The target was a bacterial EndoU nuclease domain-containing protein from Bacilli, possibly represented here by a single domain. The site combined helix and strand surfaces with neighbouring loops, and the binder was a 126-residue nanobody (VHH). All structures and binding effects described below were predicted by computation, and none was measured.

Target sequence: MENWGKKASRAKVPKVEIPEQSLKHANVGDFTVNPSTGKVSKMKGGGHGQTNIDFLKENGFEVNIEKTYPNGVRTGNVPHHKTPSKRTGTGQSWFPENWTGKDIETAGQQIASQPNFSSAKNGEVIFGDYNGVRVGVIKTDGKIGTIFPDGTKQP

Starting nanobody sequence: EVQLVESGGGLVQPGGSLRLSCAASGRNIDRYNMAWFRQAPGQEREFVAGIYRVAGVPLYADSVRGRFTNSRDNSKNTLYLQMNSLRAEDTAVYYCAAFRVVRDSGTGELVATYYWGQGTLVTVSS

Structure prediction before any mutation:
């Protein structure tokens, strides 16, 4: 951002860099592939953005939205998920439909800027709020590993 | 109809590198899941790497993860496979494929139609 003669009023905010793979994991999710056909076969994890739902439907997979919080966070299940607790009920959560991968990235950066992130252990979940959504961040190898909406508690 | 032509195969020493290309015509590759498969003598054809239509995220077979990089250039309508750290077991004919998964309106089943290239031979030999 280059400005001449006018000072931008917005202060520069420290950014916590997020590995590209972690953003892909959080937004799109991870998948297995049938080695004979190349078709996507099961969902492995992550996948909290609308892009995950679009990808699942494009590949012919069922996506069940069981609950939508007033703020737009959705919970439900993916029967073709590798993790049993996400195949039925409300074990899978998704950010509001209008959130983009950039919104997810920014939310993760904001939560990771909290003082308790630097002291968190690998595997520890740090929660915070971004744009009216309760967001969790899990630390992995000292960095942001995943970013997800709390499926059990929203404002 | 999309037509696919692979190139870039050849003979290489173990530990070496090759870059395969799959030039497409007839239709834009962004309409398809694009994938590389390979078939070694006496083996079934197997998936190597794919770039899937929605999201554009590459997926890899475990045997090539970290050594192969699949990429696409939509302006050239071309899919690439960068193969590094090649091993004898990578010896195979490599095929480019374009496919979509659709629901058959008559049966309700999910089916795929594949468009295959002719293949390019990669030989890894000391």
């Amino acid at each position: 951002m280059e400005n001449w003669g006018k000072k931008a009023s917005r202060a520069k905010v420290p950014k916590v860099e997020i590995p590209e793979q972690s953003l892909k994991h959080a937004n799109v999710g991870d998948f297995t592939v049938n080695p004979s056909t190349g078709k996507v076969s099961k969902m492995k994890g992550g996948g909290h953005g609308q892009t995950n739902i679009d990808f699942l439907k494009e590949n012919g997979f069922e996506v069940n939205i069981e609950k939508t919080y007033p703020n737009g966070v959705r919970t439900g299940n993916v029967p073709h998920h590798k993790t049993p607790s996400k195949r039925t009920g409300t074990g899978q959560s998704w950010f509001p439909e209008n959130w983009t991968g950039k919104d997810i990235e920014t939310a993760g950066q904001q939560i990771a800027s909290q003082p308790n992130f630097s002291s968190a252990k690998n595997g520890e979940v740090i929660f915070g709020d971004y744009n009216g959504v309760r967001v969790g961040v899990i630390k992995t190898d000292g960095k942001i590993g995943t970013i997800f909406p709390d499926g059990t508690k929203q404002p | 109809e999309v037509q696919l032509v692979e190139s870039g195969g050849g003979l290489v020493q173990p530990g070496g590198s090759l870059r395969l290309s799959c030039a497409a015509s007839g239709r834009n590759i962004d309409r398809y899941n694009m994938a590389w498969f390979r078939q070694a003598p006496g083996q079934e054809r197997e998936f190597v790497a794919g770039i899937y239509r929605v999201a554009g995220v590459p997926l890899y077979a475990d045997s090539v993860r970290g050594r192969f990089t699949n990429s696409r250039d939509n302006s050239k309508n071309t899919l690439y496979l960068q193969m590094n750290s090649l091993r004898a077991e990578d010896t195979a004919v490599y095929y480019c494929a374009a496919f979509r998964v659709v629901r058959d309106s008559g049966t309700g089943e999910l089916v795929a139609t594949y468009y295959w290239g002719q293949g390019t031979l990669v030989t890894v030999s000391s």

Residues were numbered sequentially along each chain, not by an antibody scheme. The target site included helical residues Val28, Thr51, Phe55, Glu58 and Asn59, the strand from Phe31 to Val33, the loop from Pro35 to Val40, and Gly60. Each mutant was built on and compared with the reference, the best design up to that point.

## Mutant 1

V57D+R100H+R103I altered CDR2 and CDR3 of the starting design. Binder Val57 had rested against target Val28, Arg100 had formed a salt bridge with target Glu58, and Arg103 had grazed target Gly60. Compared with the reference, the mutant was predicted to have greatly reduced affinity and was discarded. No reliable binding pose emerged. Placing a carboxylate against a hydrophobic valine and removing a salt bridge were both plausible costs, but they could not be separated.

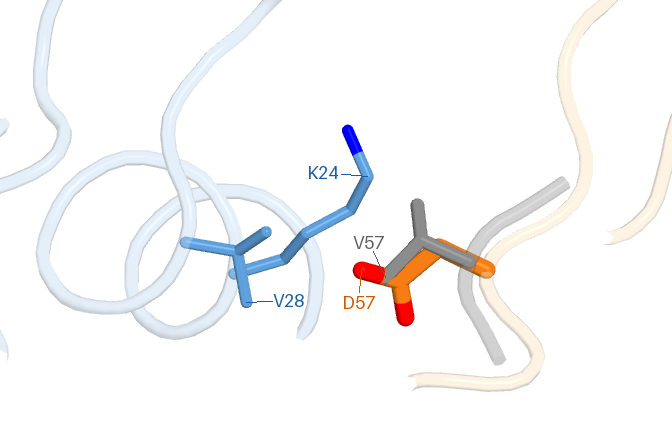
V57D near target Lys24 and Val28, laid onto the reference pose, with the old side chain gray, the new one orange and target residues blue. These views use one predicted model apiece and draw its polar contacts as dashes; the text counts only contacts that most of the models share.

## Mutant 2

A112L+Y114V changed two CDR3 residues facing the target loop. Binder Ala112 had lightly touched target Lys39, while Tyr114 had lain against target Thr37 and hydrogen-bonded to its backbone. Predicted affinity was sharply diminished, and the reference was kept. The mutant could not be placed on the target with any certainty. Valine has neither the reach nor the hydroxyl of tyrosine, although crowding by leucine might also have contributed.

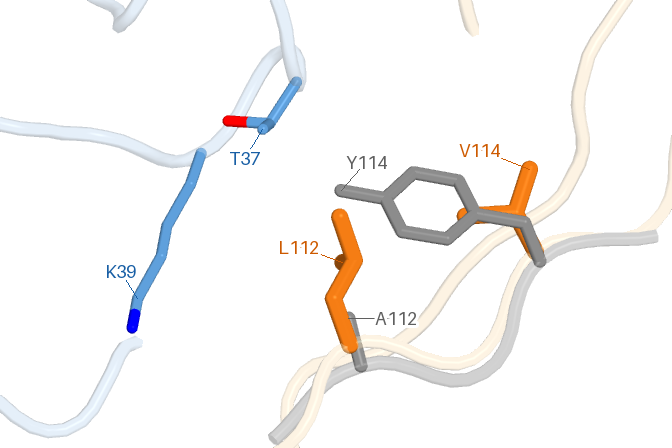
A112L+Y114V with target Thr37 and Lys39.

## Mutant 3

D30N+R53G replaced CDR1 Asp30, which had no persistent target contact, and CDR2 Arg53, which had formed a salt bridge with target Glu58. The binder was expected to grip the target more tightly, and this mutant became the reference.

Asn30 remained out of contact, and Gly53 only brushed Glu58. However, the backbone of binder Val54 now hydrogen-bonded to Glu58, while that residue lost its packing against target Asp54 and Phe55. Binder Asn33 gained a hydrogen bond to target Asn59, and binder Tyr52 settled against target Gly38. Small, flexible glycine may have let CDR2 reseat against the helix, outweighing the lost salt bridge, though neither substitution was tested alone.

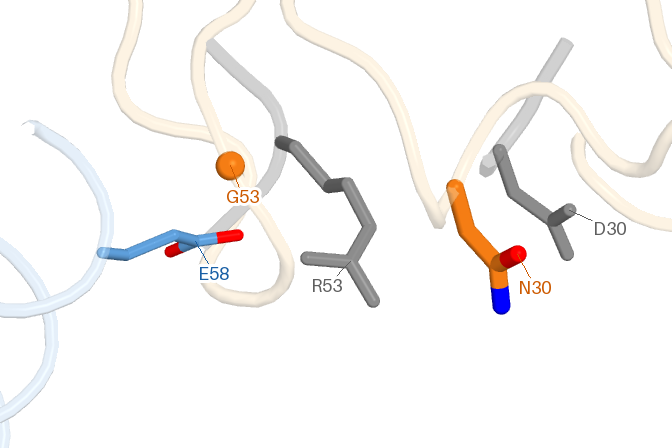
D30N+R53G with target Glu58.

## Mutant 4

V54N+F99E+A112Y involved CDR2 Val54, which had both packed against and hydrogen-bonded to target Glu58. In CDR3, Phe99 had leaned on target Lys39, and Ala112 had just reached it. The modelled binder bound far more loosely and was not retained.

Asn54 kept the backbone hydrogen bond but not the packing, Glu99 made only marginal contact with Lys39, and Tyr112 lay against that lysine. The pose shifted, and binder Tyr52 lost its packing on target Gly38, as did binder Tyr114 its hydrogen bond to target Thr37. Reduced nonpolar contact and added bulk may have displaced the binder, with no compensating salt bridge from the glutamate.

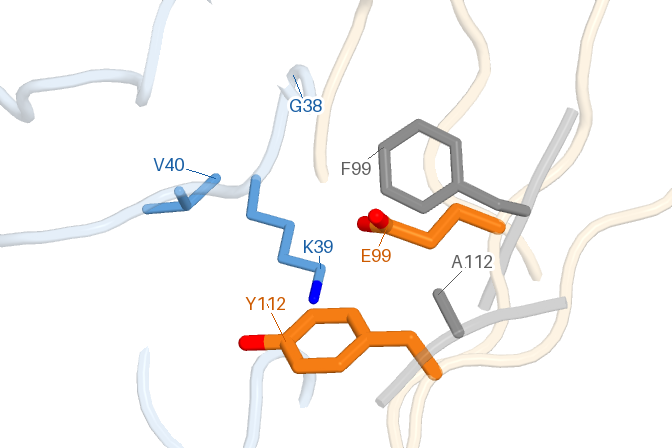
F99E+A112Y with target Gly38, Lys39 and Val40.

## Mutant 5

Y114V alone replaced the CDR3 tyrosine that had covered target Thr37 and hydrogen-bonded to its backbone. The substitution greatly weakened predicted binding and was dropped. Val114 made no lasting contact with the target, suggesting that a short, branched side chain could not span the distance to the loop. This substitution might therefore have sufficed to explain mutant 2.

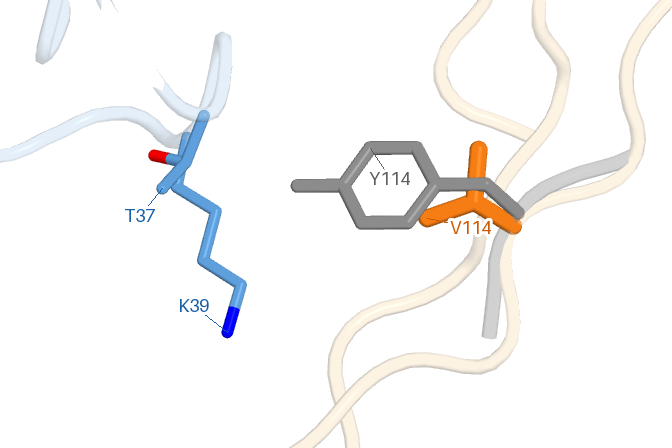
Y114V with target Thr37 and Lys39.

## Mutant 6

A112T enlarged the CDR3 alanine that had barely reached target Lys39. It was predicted to enhance affinity and was carried forward in the new reference. Thr112 packed against Lys39, although binder Arg103 lost a hydrogen bond to the backbone of target Gly60. Threonine probably filled a small gap beside the lysine without the bulk of the leucine or tyrosine tried earlier, and its hydroxyl suited a polar neighbour.

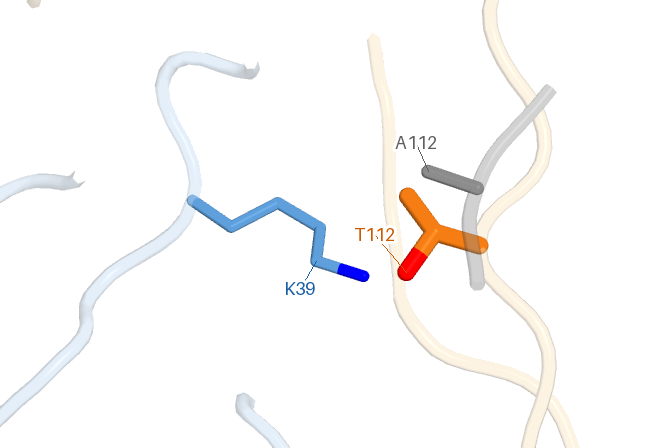
A112T with target Lys39.

## Mutant 7

F99L exchanged the CDR3 phenylalanine, which lay against target Gly38 in this reference, for a smaller hydrophobic residue. Computed affinity was essentially retained, and the reference stayed as it was. Leu99 skimmed target Thr37, Gly38 and Lys39, while binder Val54 gained packing against target Glu58. An aromatic ring thus seemed dispensable here when a sizeable nonpolar side chain took its place.

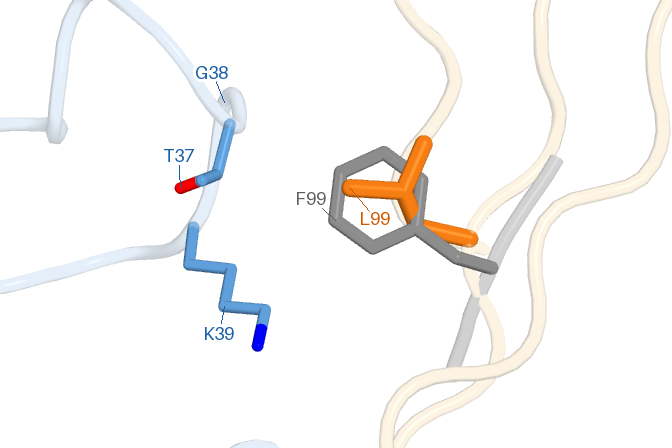
F99L with target Thr37, Gly38 and Lys39.

## Mutant 8

F99L+L110Q replaced two CDR3 residues, Phe99 against target Gly38 and Leu110 against target Gly60. The binder was expected to hold the target much more loosely, and the pair was set aside. No dependable pose was found. Because F99L alone had been neutral, the loss pointed to L110Q or to the combination. Flexible, polar glutamine may have covered the exposed backbone at Gly60 poorly.

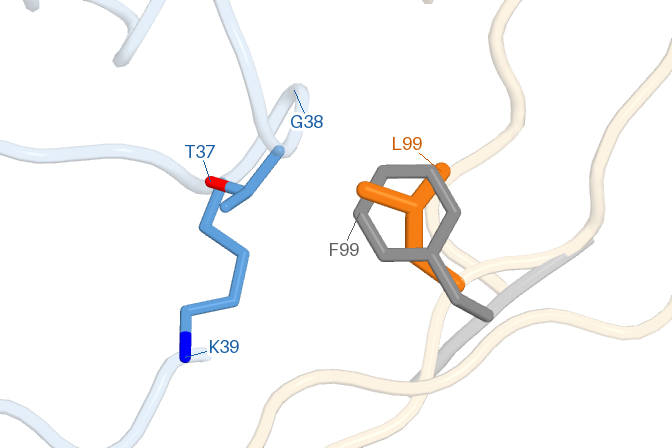
F99L with target Thr37, Gly38 and Lys39, laid onto the reference pose.

## Mutant 9

Y52P+A55N+L110T spanned CDR2 and CDR3. Binder Tyr52 had hydrogen-bonded to the backbone of target Gly38 and nestled against Gly38, Val40 and Phe55. Binder Ala55 had grazed target Val28 and Thr51, and binder Leu110 had covered target Gly60. The mutant was predicted to bind far more loosely and was rejected. Its position on the target was unresolved. Proline could not reproduce the tyrosine's bridge between target loop and helix and may have distorted CDR2, but the other substitutions could have shared the cost.

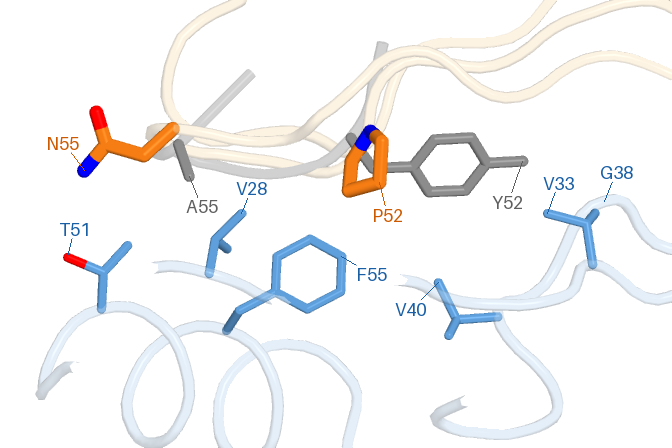
Y52P+A55N with target Val28, Val33, Gly38, Val40, Thr51 and Phe55, laid onto the reference pose.

## Mutant 10

L110H+Y114F altered CDR3 Leu110, which had rested on target Gly60, and Tyr114, which had hydrogen-bonded to the target Thr37 backbone and now lay against target Lys39. The pair left predicted binding about unchanged and was not adopted.

His110 still covered Gly60, and Phe114 kept the Lys39 contact without the hydrogen bond, while binder Phe99 lost its packing on target Gly38. Together with Y114V, this suggested that the ring at position 114 mattered more than the hydroxyl. Position 110 apparently tolerated some polarity, perhaps because histidine offers a flat packing face.

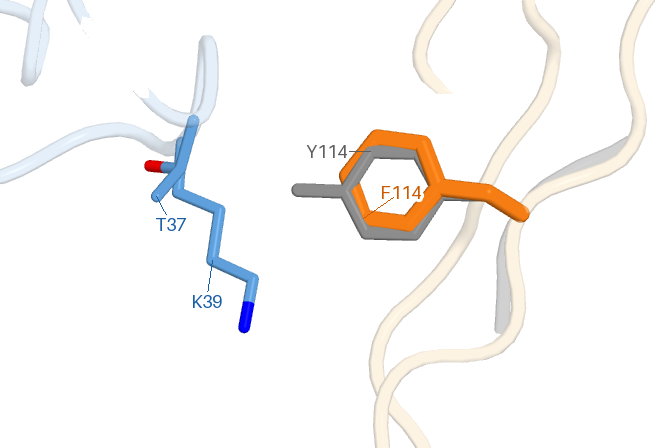
Y114F with target Thr37 and Lys39.

## Mutant 11

F99V+L110I+Y114F changed three CDR3 residues: Phe99 against target Gly38, Leu110 against target Gly60, and Tyr114 against target Thr37 and Lys39. It was predicted to reduce affinity, and the reference was kept.

Ile110 maintained the Gly60 contact, and binder Val54 gained packing against target Glu58. Val99, however, had no stable contact, and Phe114 only grazed Thr37. Shortening one side chain while removing the other's hydroxyl probably left the target loop too lightly held, even though milder changes had been tolerated.

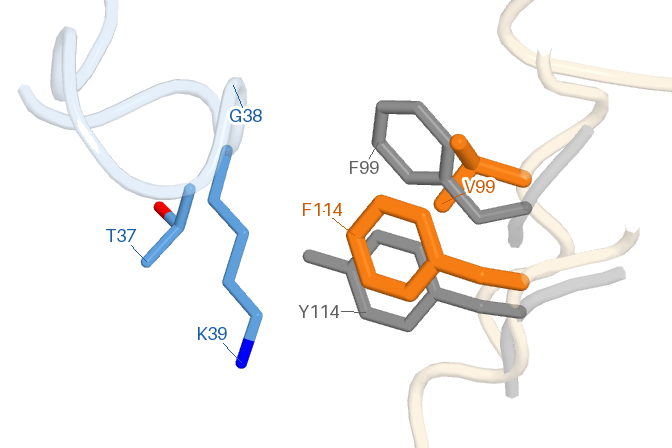
F99V+Y114F with target Thr37, Gly38 and Lys39.

## Mutant 12

L59P replaced the CDR2 leucine that had sat against target Phe31 and Val33. Modelled affinity fell steeply, and the substitution was discarded. No credible complex was obtained. Proline probably withdrew nonpolar contact from the target strand, and its constrained backbone and missing amide hydrogen may also have disturbed the end of CDR2.

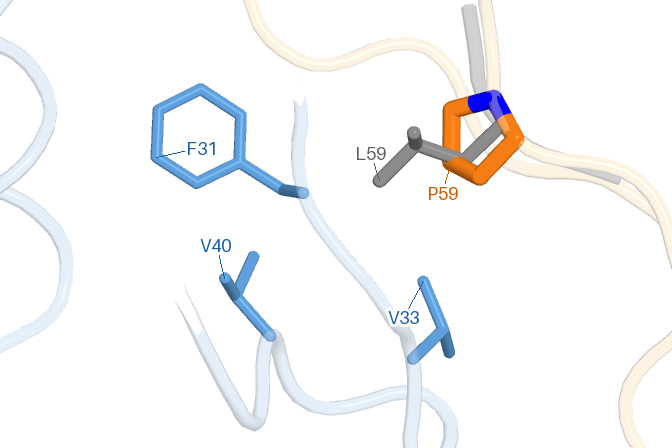
L59P with target Phe31, Val33 and Val40, laid onto the reference pose.

## Mutant 13

G53D added an acidic side chain to CDR2 where glycine had lightly touched target Glu58. The binder was expected to grip the target far more loosely, so Gly53 was kept. The mutant had no well-defined pose. Aspartate probably repelled Glu58, and any side chain here might have obstructed the arrangement that glycine allowed.

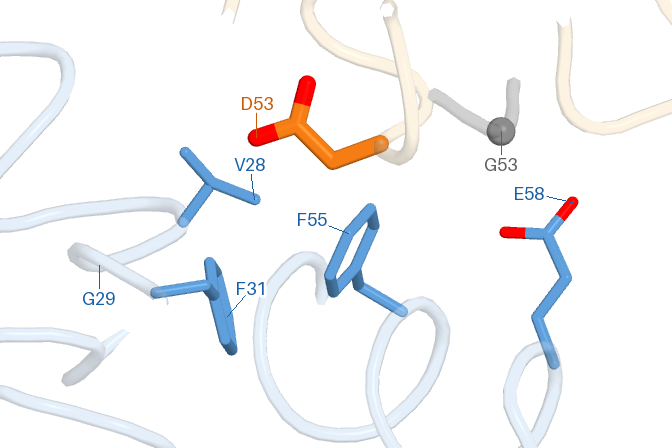
G53D with target Val28, Gly29, Phe31, Phe55 and Glu58, laid onto the reference pose.

## Mutant 14

G53R+V57S restored the original CDR2 arginine in place of the glycine beside target Glu58, and replaced binder Val57, which had contacted target Val28 and Phe55. The modelled binder bound much more loosely and was not carried forward.

Arg53 re-formed its salt bridge with Glu58, and binder Val54 packed against target Asp54, Phe55 and Glu58. The contacts gained in mutant 3 through binder Asn33, Tyr52 and the Val54 backbone all disappeared, supporting the idea that they depended on glycine. Ser57 merely brushed target Lys24, so the loss of hydrophobic packing there may also have contributed.

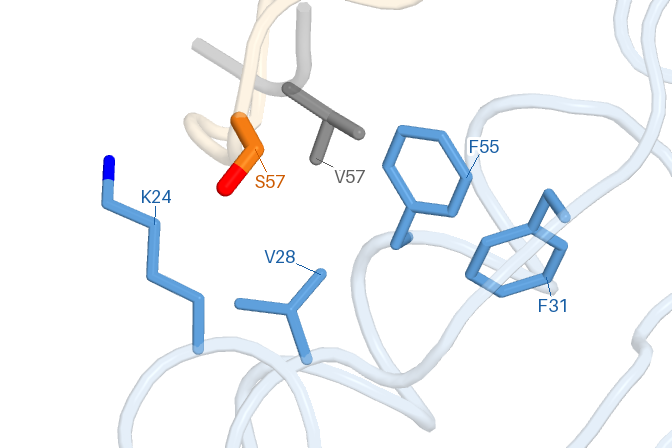
V57S with target Lys24, Val28, Phe31 and Phe55.

## Mutant 15

N33H+M34L+P58K replaced CDR1 Asn33, which had hydrogen-bonded to target Asn59, along with CDR1 Met34 and CDR2 Pro58, neither of which had consistently touched the target. The combination strengthened predicted binding and became the reference.

His33 preserved the hydrogen bond, Leu34 and Lys58 stayed out of contact, and binder Phe99 lost its packing on target Gly38. These contacts did not explain the gain. An indirect effect on loop conformation was possible, but no single substitution could be credited.

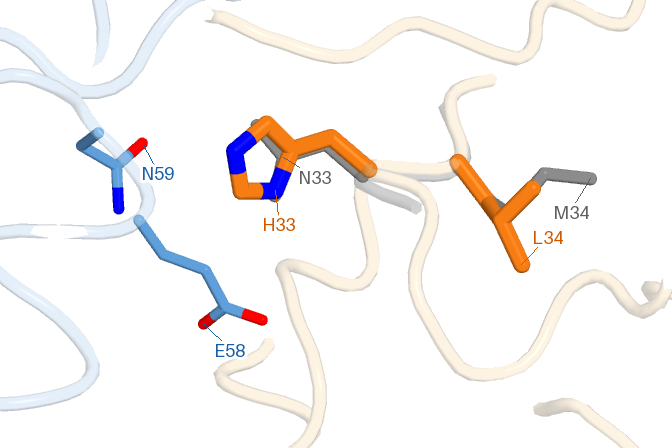
N33H+M34L with target Glu58 and Asn59.

## Final design and requirements of the site

The best design overall was mutant 15, carrying D30N+N33H+M34L+R53G+P58K+A112T. It had a well-defined modelled interface and was predicted to bind far more strongly than the starting nanobody.

Final nanobody sequence: EVQLVESGGGLVQPGGSLRLSCAASGRNINRYHLAWFRQAPGQEREFVAGIYGVAGVKLYADSVRGRFTNSRDNSKNTLYLQMNSLRAEDTAVYYCAAFRVVRDSGTGELVTTYYWGQGTLVTVSS

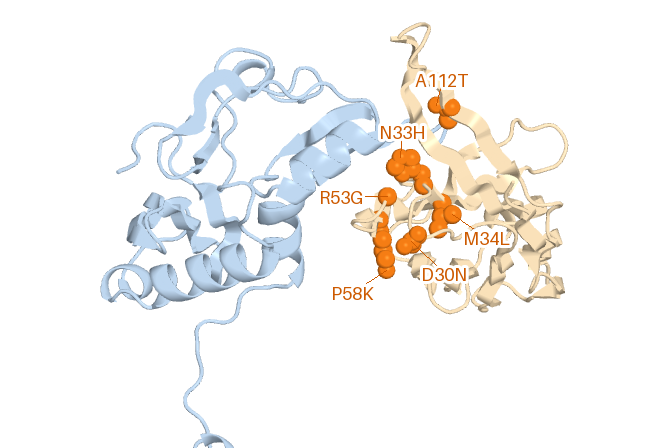
The final complex, with the target pale blue, the binder pale orange and side chains differing from the start shown as orange spheres.

The predictions favored enclosing the target's Pro35–Val40 loop with large, mostly aromatic side chains. Framework Phe37 and Phe47, which were never varied, packed against this loop, and Phe47 formed a backbone hydrogen bond with target Pro35. Binder Tyr52 linked the loop to target Phe55. Binder position 114 appeared to need an aromatic ring, and position 99 a sizeable hydrophobic residue such as phenylalanine or leucine. At binder position 112, threonine was favored, and in the final model it both packed against and hydrogen-bonded to target Lys39.

Along the helix, the predictions favored glycine at binder position 53, with hydrogen bonds from the binder's Val54 backbone to target Glu58 and from binder His33 to target Asn59. Hydrophobic binder residues suited the remaining surfaces: Val57 on target Val28 and Phe55, Leu59 on target Phe31 and Val33, Val101 on target Asn59, and Leu110 on target Gly60, where histidine also seemed acceptable.

The clearest binder substitutions to avoid, each predicted to be costly on its own, were aspartate at 53, proline at 59 and valine at 114. Proline at 52, arginine at 53, small polar or acidic residues at 57, valine or glutamate at 99, glutamine or threonine at 110, and bulky residues at 112 were also disfavored, though only on the evidence of combined mutants.